The target is a gamma-glutamylcyclotransferase AIG2-like domain-containing protein from Pseudomonadota.

Target sequence: MATVHYIAYGSNLHPQRLTARVPTARPVDVVELPGHKLAFHKRSVDGSAKCHVYTQQPPGCRAYGVLYEFHARHKRRLDMAEGNGYREARADYPLKDEGRVPYIYVARSTHIDPRLVPYHWYKELVLAGARYHGFPDDYIRSIEATPSMTDPDVNRSRTHEDLLKEMGHI

Starting nanobody, numbered sequentially like the target: EVQLVESGGGLVQPGGSLRLSCVGSGRSFGRASNGWYRQAPGQEPEFLARIFRFGYTSYADSVKGRFTISRDLAKSTVYLQMDYLKPEDTAVYYCNARIGGLSRQAWGQGTQVTVSS

Predicted structure:
Amino acid sequence: MATVHYIAYGSNLHPQRLTARVPTARPVDVVELPGHKLAFHKRSVDGSAKCHVYTQQPPGCRAYGVLYEFHARHKRRLDMAEGNGYREARADYPLKDEGRVPYIYVARSTHIDPRLVPYHWYKELVLAGARYHGFPDDYIRSIEATPSMTDPDVNRSRTHEDLLKEMGHI
Amino acid sequence: EVQLVESGGGLVQPGGSLRLSCVGSGRSFGRASNGWYRQAPGQEPEFLARIFRFGYTSYADSVKGRFTISRDLAKSTVYLQMDYLKPEDTAVYYCNARIGGLSRQAWGQGTQVTVSS
């Protein structure tokens, strides 16, 4: 059975979010991404910012993610859900020395806009996943401090708020 | 910090079986992934198997079907069951623990496995 390894760092962190799109997904491990920083600056077609993780120096920066496995037949489904603003990159995570190379979505340079903010429900999905997987408190606080805005689409907002309630995130 | 102690090595005949144990200490053992590696003299270390934090397992092709990794979190112990052993399995076997990928690792001291008639 062909499987794909993928590192989530944004709204796909929580398994309830990811399995709604990719039913075969299951978490494998919590990962550190040394030299990487999380930002909410990837431009979405819905007018808001989504997550991007990018290489930043100086030393000591790190981001956190979750290594997921899922069936290869669902790869295209996840690619379509992420959209054309992301590209696939090879992640340099420890599975490499075990003969496997996971991938990660990174924002295309054409889709970076630091003036945008995430919708509140999107930021809460990232927080729900980070808390669910036990990411460090200081990392979670930095996400909490990110400005966000109310989504003017009431139905979209309600849909995601219902999912957050099912997660027990409030 | 995690400290690891392997046991269960020894001399075994070809076709035989052996079970290695690795006892961990420290509060972080349940958050770790655990691996087994081996190294024969004059060779680079070889990955064998890993059991990840959430129970997923991975095996090198050279041992798939013959070796089984398992873990008992209540005993803070990871196991490697080795079946149908061959002379080429002769090596020092090392237990590994990783927390959050490569940034925090611990290694055991190694246990010798010798497969010889």
């Amino acid at each position: 059975m062909a499987t794909v390894h993928y590192i989530a760092y944004g709204s796909n962190l929580h398994p309830q979010r990811l399995t709604a799109r990719v039913p075969t997904a299951r978490p494998v491990d919590v990962v550190e991404l040394p030299g990487h920083k999380l930002a909410f600056h990837k431009r979405s077609v819905d007018g808001s910012a989504k997550c991007h993780v990018y290489t930043q120096q100086p030393p000591g920066c790190r981001a956190y993610g979750v290594l997921y496995e899922f069936h290869a037949r669902h790869k295209r489904r996840l690619d379509m859900a992420e959209g054309n603003g992301y590209r696939e990159a090879r992640a340099d995570y420890p599975l490499k020395d075990e003969g496997r190379v996971p991938y990660i979505y990174v924002a295309r340079s054409t889709h970076i806009d630091p003036r945008l903010v995430p919708y509140h429900w999107y930021k809460e999905l990232v927080l729900a996943g980070a808390r669910y997987h036990g990411f460090p408190d200081d990392y979670i606080r930095s996400i909490e401090a990110t400005p966000s805005m109310t989504d003017p689409d009431v139905n979209r907002s309600r849909t995601h708020e219902d999912l957050l309630k099912e997660m027990g995130h409030i | 910090e995690v400290q690891l102690v392997e046991s269960g090595g020894g001399l075994v005949q070809p076709g035989g079986s052996l079970r290695l144990s690795c006892v961990g200490s420290g509060r972080s053992f349940g958050r770790a992934s655990n691996g087994w590696y081996r190294q024969a003299p004059g060779q680079e270390p070889e990955f064998l198997a890993r059991i990840f934090r959430f129970g997923y397992t991975s095996y090198a092709d050279s041992v798939k079907g013959r070796f089984t990794i398992s873990r008992d979190l209540a005993k803070s112990t990871v196991y490697l069951q080795m079946d149908y052993l061959k002379p080429e399995d002769t090596a020092v076997y090392y237990c590994n623990a990783r927390i959050g990928g490569l940034s925090r690792q611990a290694w055991g001291q190694g246990t010798q496995v010798t497969v010889s008639s």

All structures and binding outcomes here are computer predictions rather than measurements.

Does F52W, in the nanobody's CDR2, strengthen or weaken the complex?

Prediction: Weakens it. F52 rests against target V28, D29 and L95. With tryptophan there is no reliable pose, perhaps because the double ring is too bulky. The starting design remains the running best.

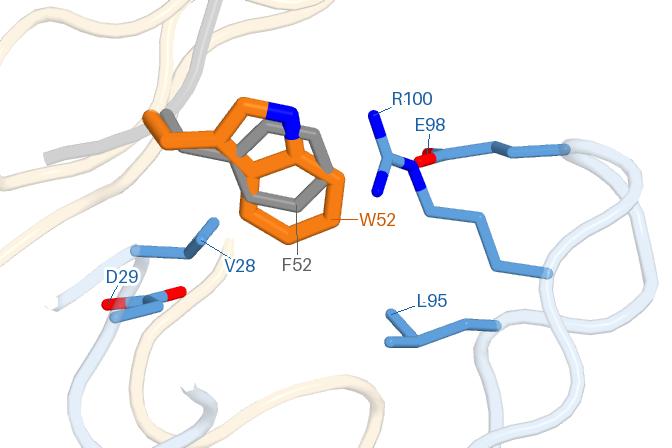
F52W beside target V28, D29 and L95, with the old side chain gray, the new one orange and target residues blue. Only one of the repeated predictions is pictured each time, with dashes for its possible hydrogen bonds; the description keeps to bonds found in a majority of the models.

Is complex formation favoured or disfavoured by F52Y?

Prediction: Favoured. Tyrosine keeps the ring's contacts and adds a hydrogen bond to target E98, the likely source of the gain. Framework Y37 and F47 now meet target D97, although binder R50 and R98 lose their salt bridges to E98. This mutant becomes the running best.

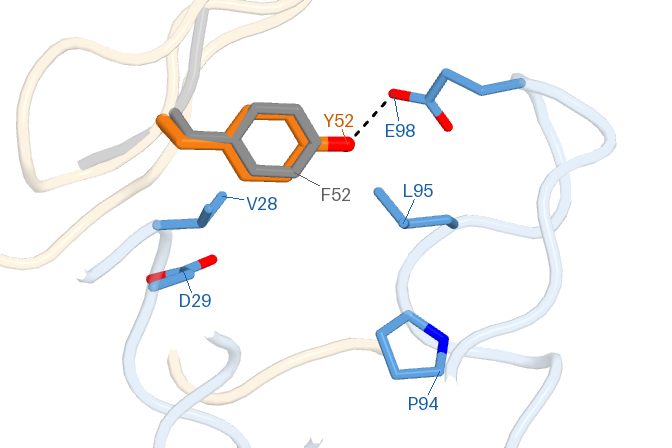
F52Y with target V28, L95 and E98.

How does Y52H/R53T, in CDR2, rate: helps, hurts, or neutral?

Prediction: Hurts badly. No dependable pose emerges. Histidine may be too short to reach target E98, while threonine removes a long side chain lying along target D29 and V30. Either replacement could be responsible, and both are dropped.

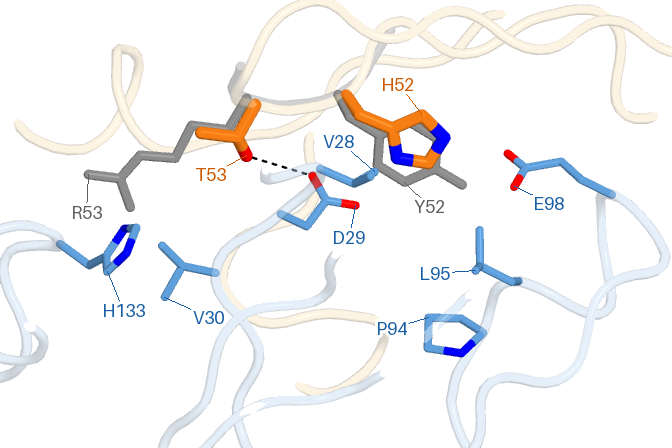
Y52H/R53T with target V28, D29, V30 and E98.

Any binding penalty from Y52W/G100S, spanning CDR2 and CDR3?

Prediction: Yes, a penalty. The pose is uncertain, as it was with W52 alone, so tryptophan may be explanation enough. Binder G100 forms a backbone hydrogen bond with target E32, but serine's own effect cannot be separated. Neither is kept.

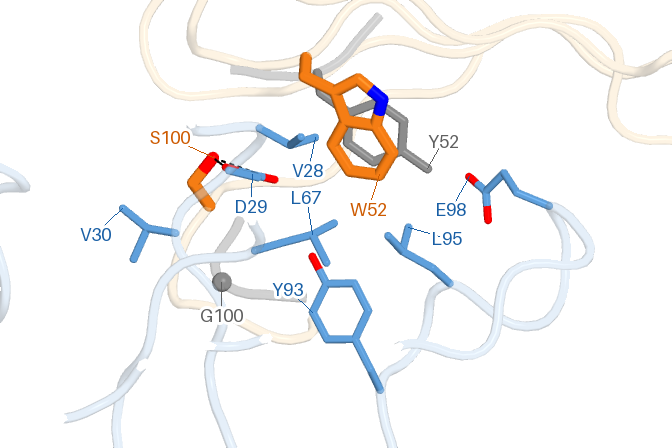
Y52W/G100S with target V28, V30, Y93 and L95.

Does Y56S, in CDR2, strengthen or weaken the complex?

Prediction: Does neither. Y56 hydrogen-bonds to target H5 and E69 and leans on V28, whereas serine only grazes V28. Those tyrosine contacts appear dispensable. The running best is unchanged.

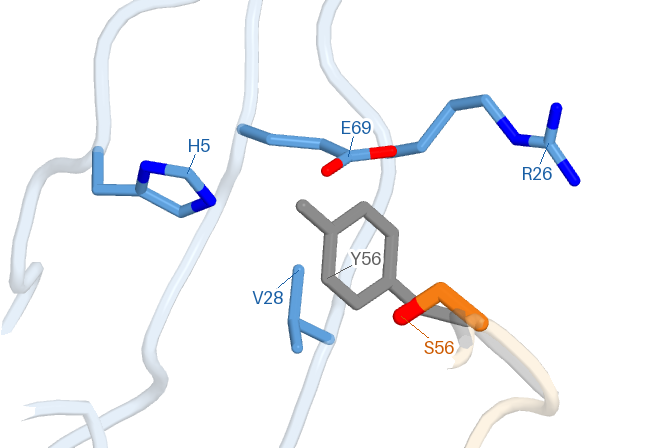
Y56S near target H5, V28 and E69.

Is complex formation favoured or disfavoured by N34Y/Y56S, in CDR1 and CDR2?

Prediction: Favoured. Since Y56S alone is neutral, the gain points to N34Y, at least alongside serine. Neither asparagine nor tyrosine at 34 touches the target consistently, so the effect may be indirect: binder R50 regains its salt bridge to target E98. Both replacements enter the running best.

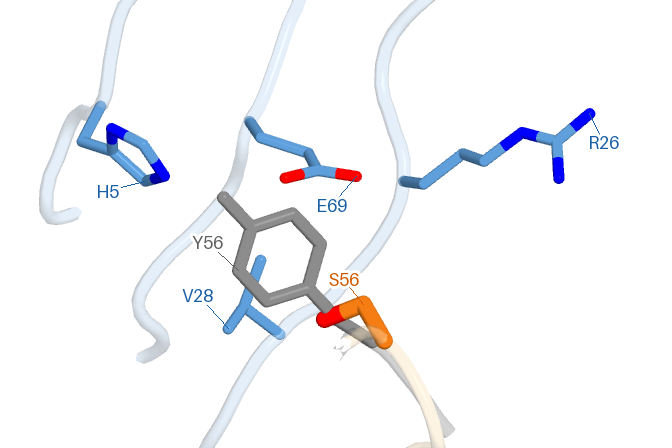
The Y56S replacement of this pair, near target V28 and E69.

Does R50L, in CDR2, help, hurt, or leave binding alone?

Prediction: Hurts. Leucine cannot form arginine's salt bridge with target E98 and finds no lasting contact. The hydrogen bonds from binder Y37 to target D97 and binder Y52 to E98 also disappear, suggesting that arginine supports this polar cluster. R50 stays.

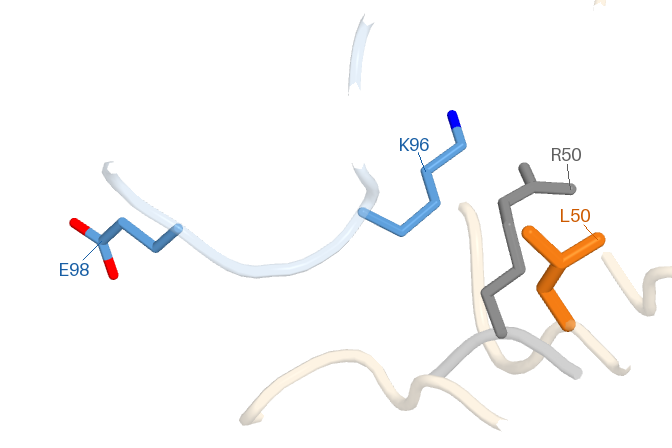
R50L near target K96 and E98.

Any binding penalty from Y52K?

Prediction: Yes, a large one. Y52 sits against target V28 and hydrogen-bonds to E98; the lysine mutant has no trustworthy pose. A positive charge might seem to suit E98, but a flexible chain probably cannot substitute for the ring. Y52 stays.

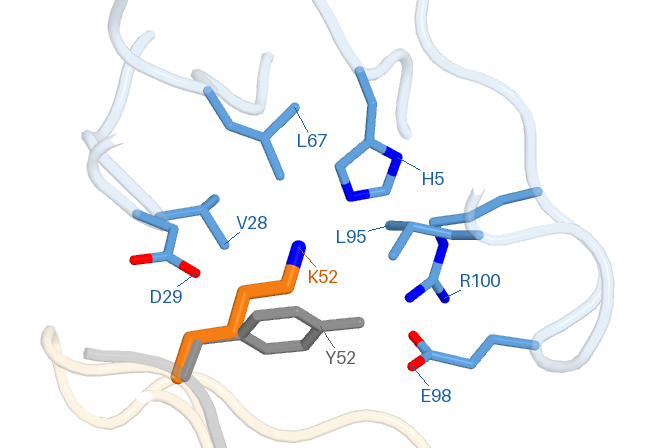
Y52K laid onto the earlier design's pose, with target V28, L95 and E98.

Does R50K/G101L, in CDR2 and CDR3, strengthen or weaken the complex?

Prediction: Weakens it greatly. The pose becomes unreliable. Lysine keeps the charge that pairs with target E98 but has less reach, and leucine adds bulk where glycine just brushes target Y93. Their effects cannot be separated, and both are discarded.

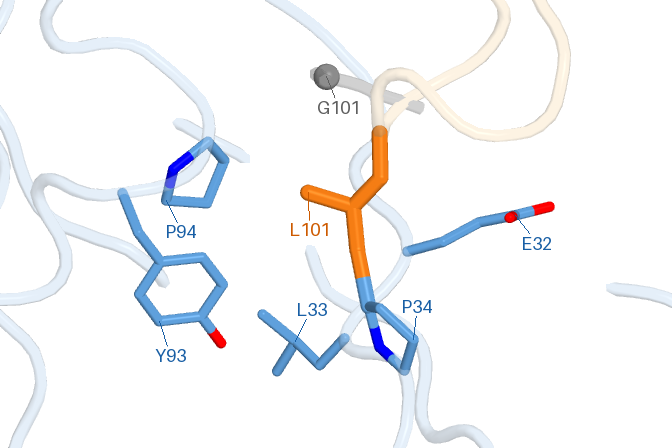
The G101L replacement near target E32, Y93 and P94.

Is complex formation favoured or disfavoured by Y52E?

Prediction: Strongly disfavoured. Again no pose is dependable. Glutamate removes the ring from target V28 and would plausibly be repelled by target D29 and E98. The running best keeps tyrosine.

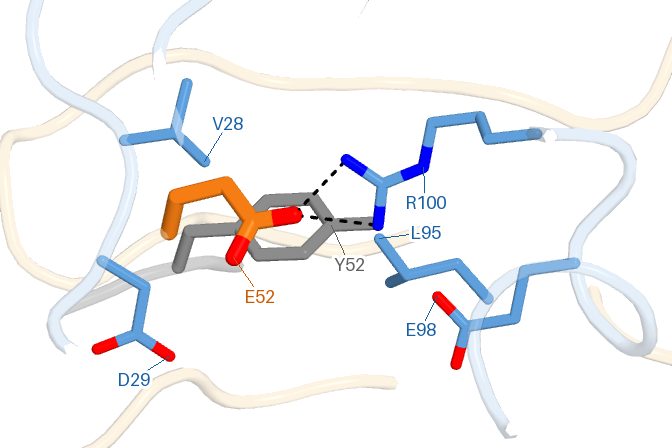
Y52E with target V28, D29 and E98.

How does L102E, in CDR3, rate: helps, hurts, or neutral?

Prediction: Helps. Leucine only skims target Y93, and glutamate skims Y93 and P94. Such light contacts do not explain the gain, though a largely exposed site may suit a polar residue. E102 joins the running best.

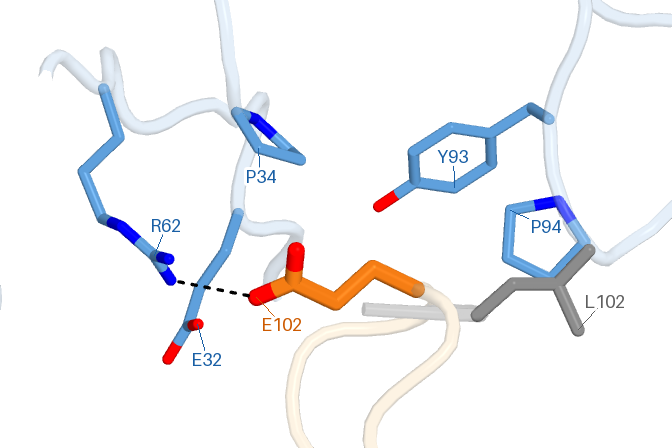
L102E near target Y93 and P94.

Any binding penalty from Q105E, in CDR3?

Prediction: None; it's a bonus. Neither residue makes sustained contact with the target. However, binder S103 settles against target E32, and binder R104 no longer sits near the like-charged target R62, while binder R98 loses a hydrogen bond to target P94's backbone. A small loop adjustment may explain the benefit. E105 is carried forward.

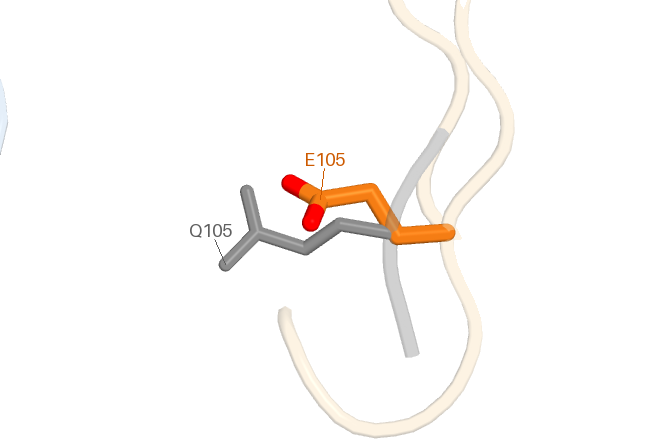
Q105E, with no target residue close enough to draw.

Does G100V, in CDR3, strengthen or weaken the complex?

Prediction: Weakens it. Valine reaches target V30 and Y64, but glycine's backbone hydrogen bonds to target E32 and Y93 are lost, as is binder S103's hold on E32. A branched side chain probably prevents the backbone's close approach. G100 stays.

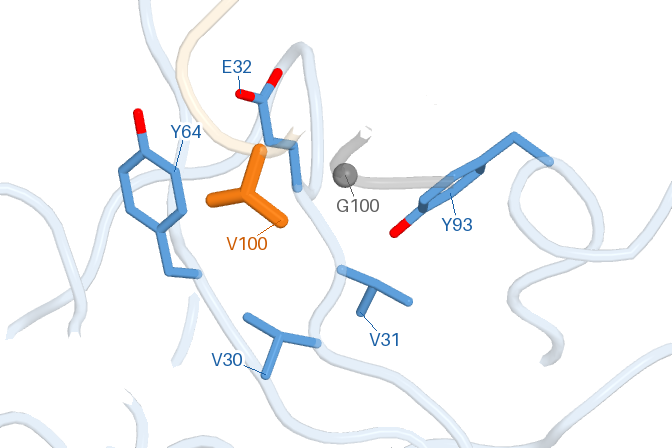
G100V with target V30, E32, Y64 and Y93.

Is complex formation favoured or disfavoured by F54D, in CDR2?

Prediction: Strongly disfavoured. F54 covers target P27 through V30. Aspartate keeps the backbone hydrogen bond to V28 and gains a salt bridge to target R26, but the pose shifts and binder Y37 lets go of target D97. The new charge pair apparently cannot make up for the lost nonpolar cover, and F54 is retained.

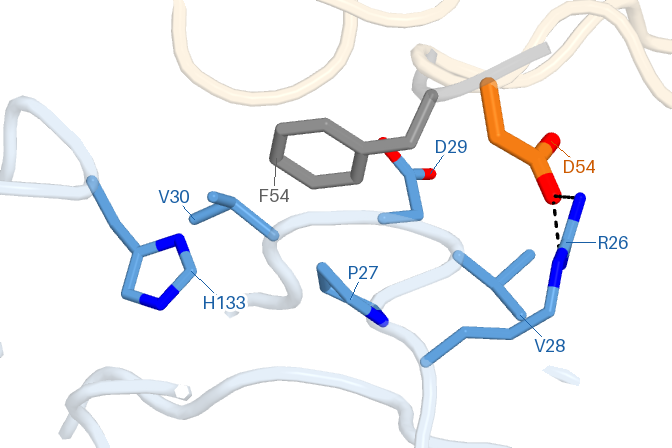
F54D with target R26, P27, V28 and V30.

Does G101N, in CDR3, help, hurt, or leave binding alone?

Prediction: Hurts. Glycine lightly touches target V30, V31 and Y93, whereas asparagine lies against target P34. Binder G100 and S103 both lose their hydrogen bonds to target E32, suggesting that the loop needs glycine's small size or flexibility here too. G101 stays.

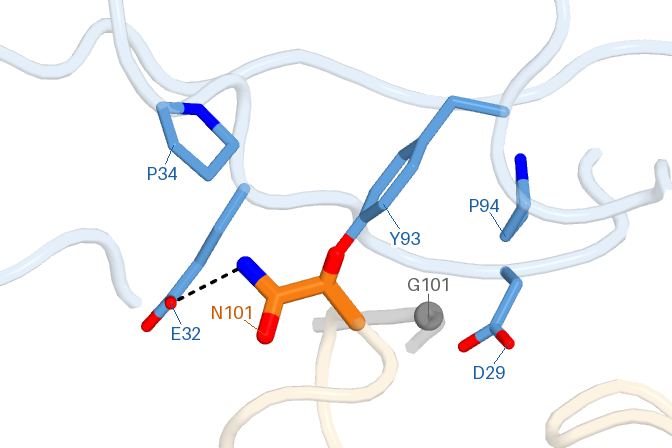
G101N near target E32, P34 and Y93.

Any binding penalty from F54M?

Prediction: None, and no bonus either. Methionine gives up target V30 but still covers P27, V28 and D29 and keeps the backbone hydrogen bond to V28. Nonpolar bulk seems to matter more here than an aromatic ring. The running best keeps F54.

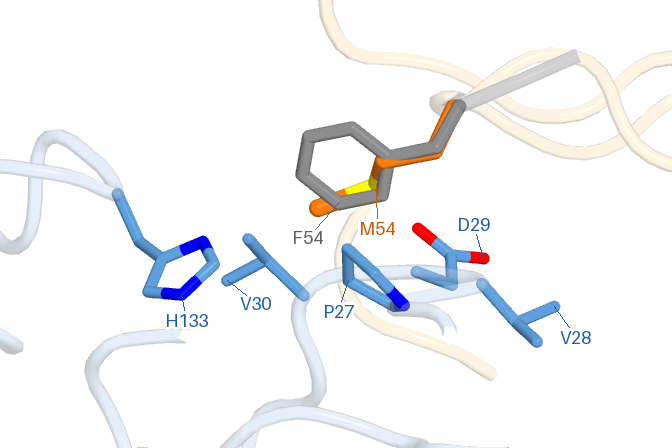
F54M with target P27, V28, D29 and V30.

Does G100I strengthen or weaken the complex?

Prediction: Weakens it. Isoleucine contacts target V30, Y64 and P136, but like valine it forfeits the backbone hydrogen bonds to target E32 and Y93. Extra hydrophobic contact again seems a poor trade, and glycine remains.

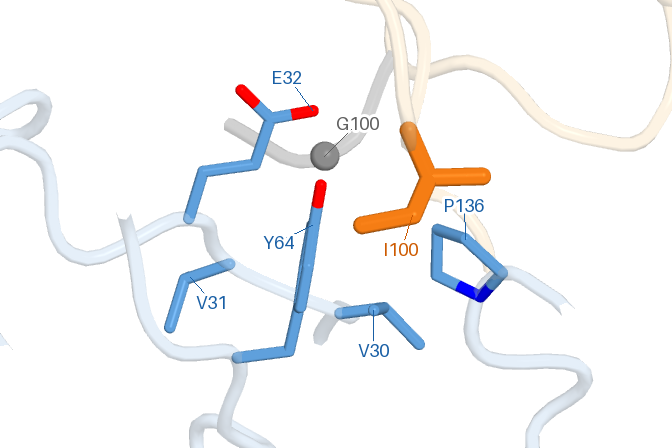
G100I with target V30, E32, Y64 and P136, the old binder laid onto the new pose.

Is complex formation favoured or disfavoured by R53F, in CDR2?

Prediction: Disfavoured. R53 lies along target D29 and V30 and hydrogen-bonds to the backbones of target V28 and H133. Phenylalanine only brushes V28 and D29, probably lacking the reach and hydrogen-bond donors this site rewards. R53 stays.

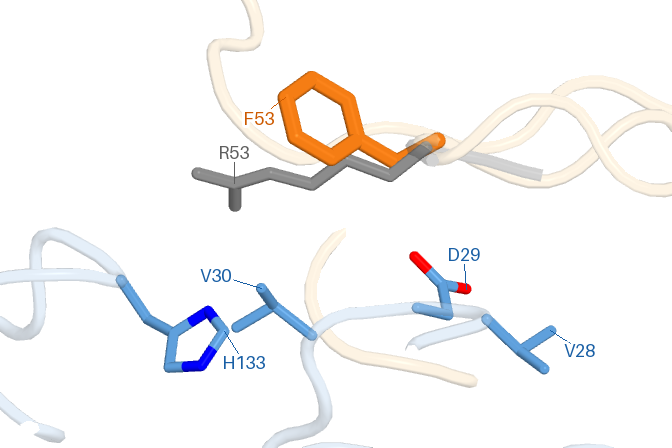
R53F with target V28, D29, V30 and H133.

The overall best is N34Y/F52Y/Y56S/L102E/Q105E, predicted to bind far better than the starting design, with moderate confidence in its modelled interface.

Final sequence: EVQLVESGGGLVQPGGSLRLSCVGSGRSFGRASYGWYRQAPGQEPEFLARIYRFGSTSYADSVKGRFTISRDLAKSTVYLQMDYLKPEDTAVYYCNARIGGESREAWGQGTQVTVSS

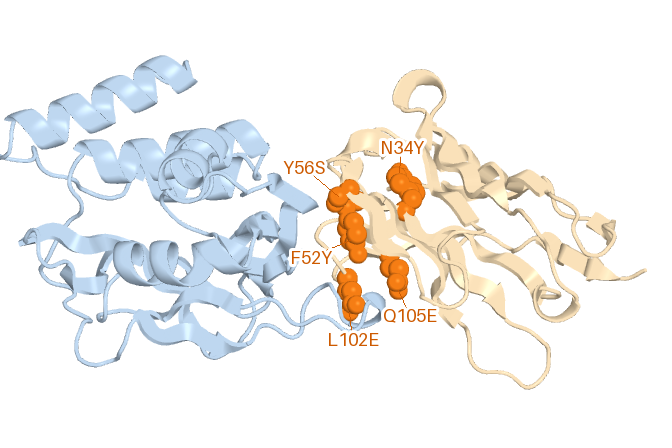
The final complex, with the target pale blue, the binder pale orange and side chains that differ from the start as orange spheres.

What does this target want from a binder?

Along the target strand from P27 to V30, the predictions favour backbone pairing from CDR2, with arginine at binder position 53 and a large nonpolar residue, phenylalanine or methionine, at 54. At 52 they favour tyrosine, whose ring meets target V28 and L95 while its hydroxyl reaches E98. The acidic target pair D97 and E98 is also served by binder Y37, F47 and R98. R50 appears worth keeping, although its salt bridge is not seen in every model.

In CDR3 they favour glycines at 100 and 101, which seem to let the backbone bond to target E32 and Y93, with binder S103 and R104 also engaging E32. Tyrosine at 34 and glutamates at 102 and 105 are favoured for less clear reasons, while 56 tolerates serine.

They argue against tryptophan or a charge at 52, leucine at 50, phenylalanine at 53, aspartate at 54, and added bulk at 100 or 101.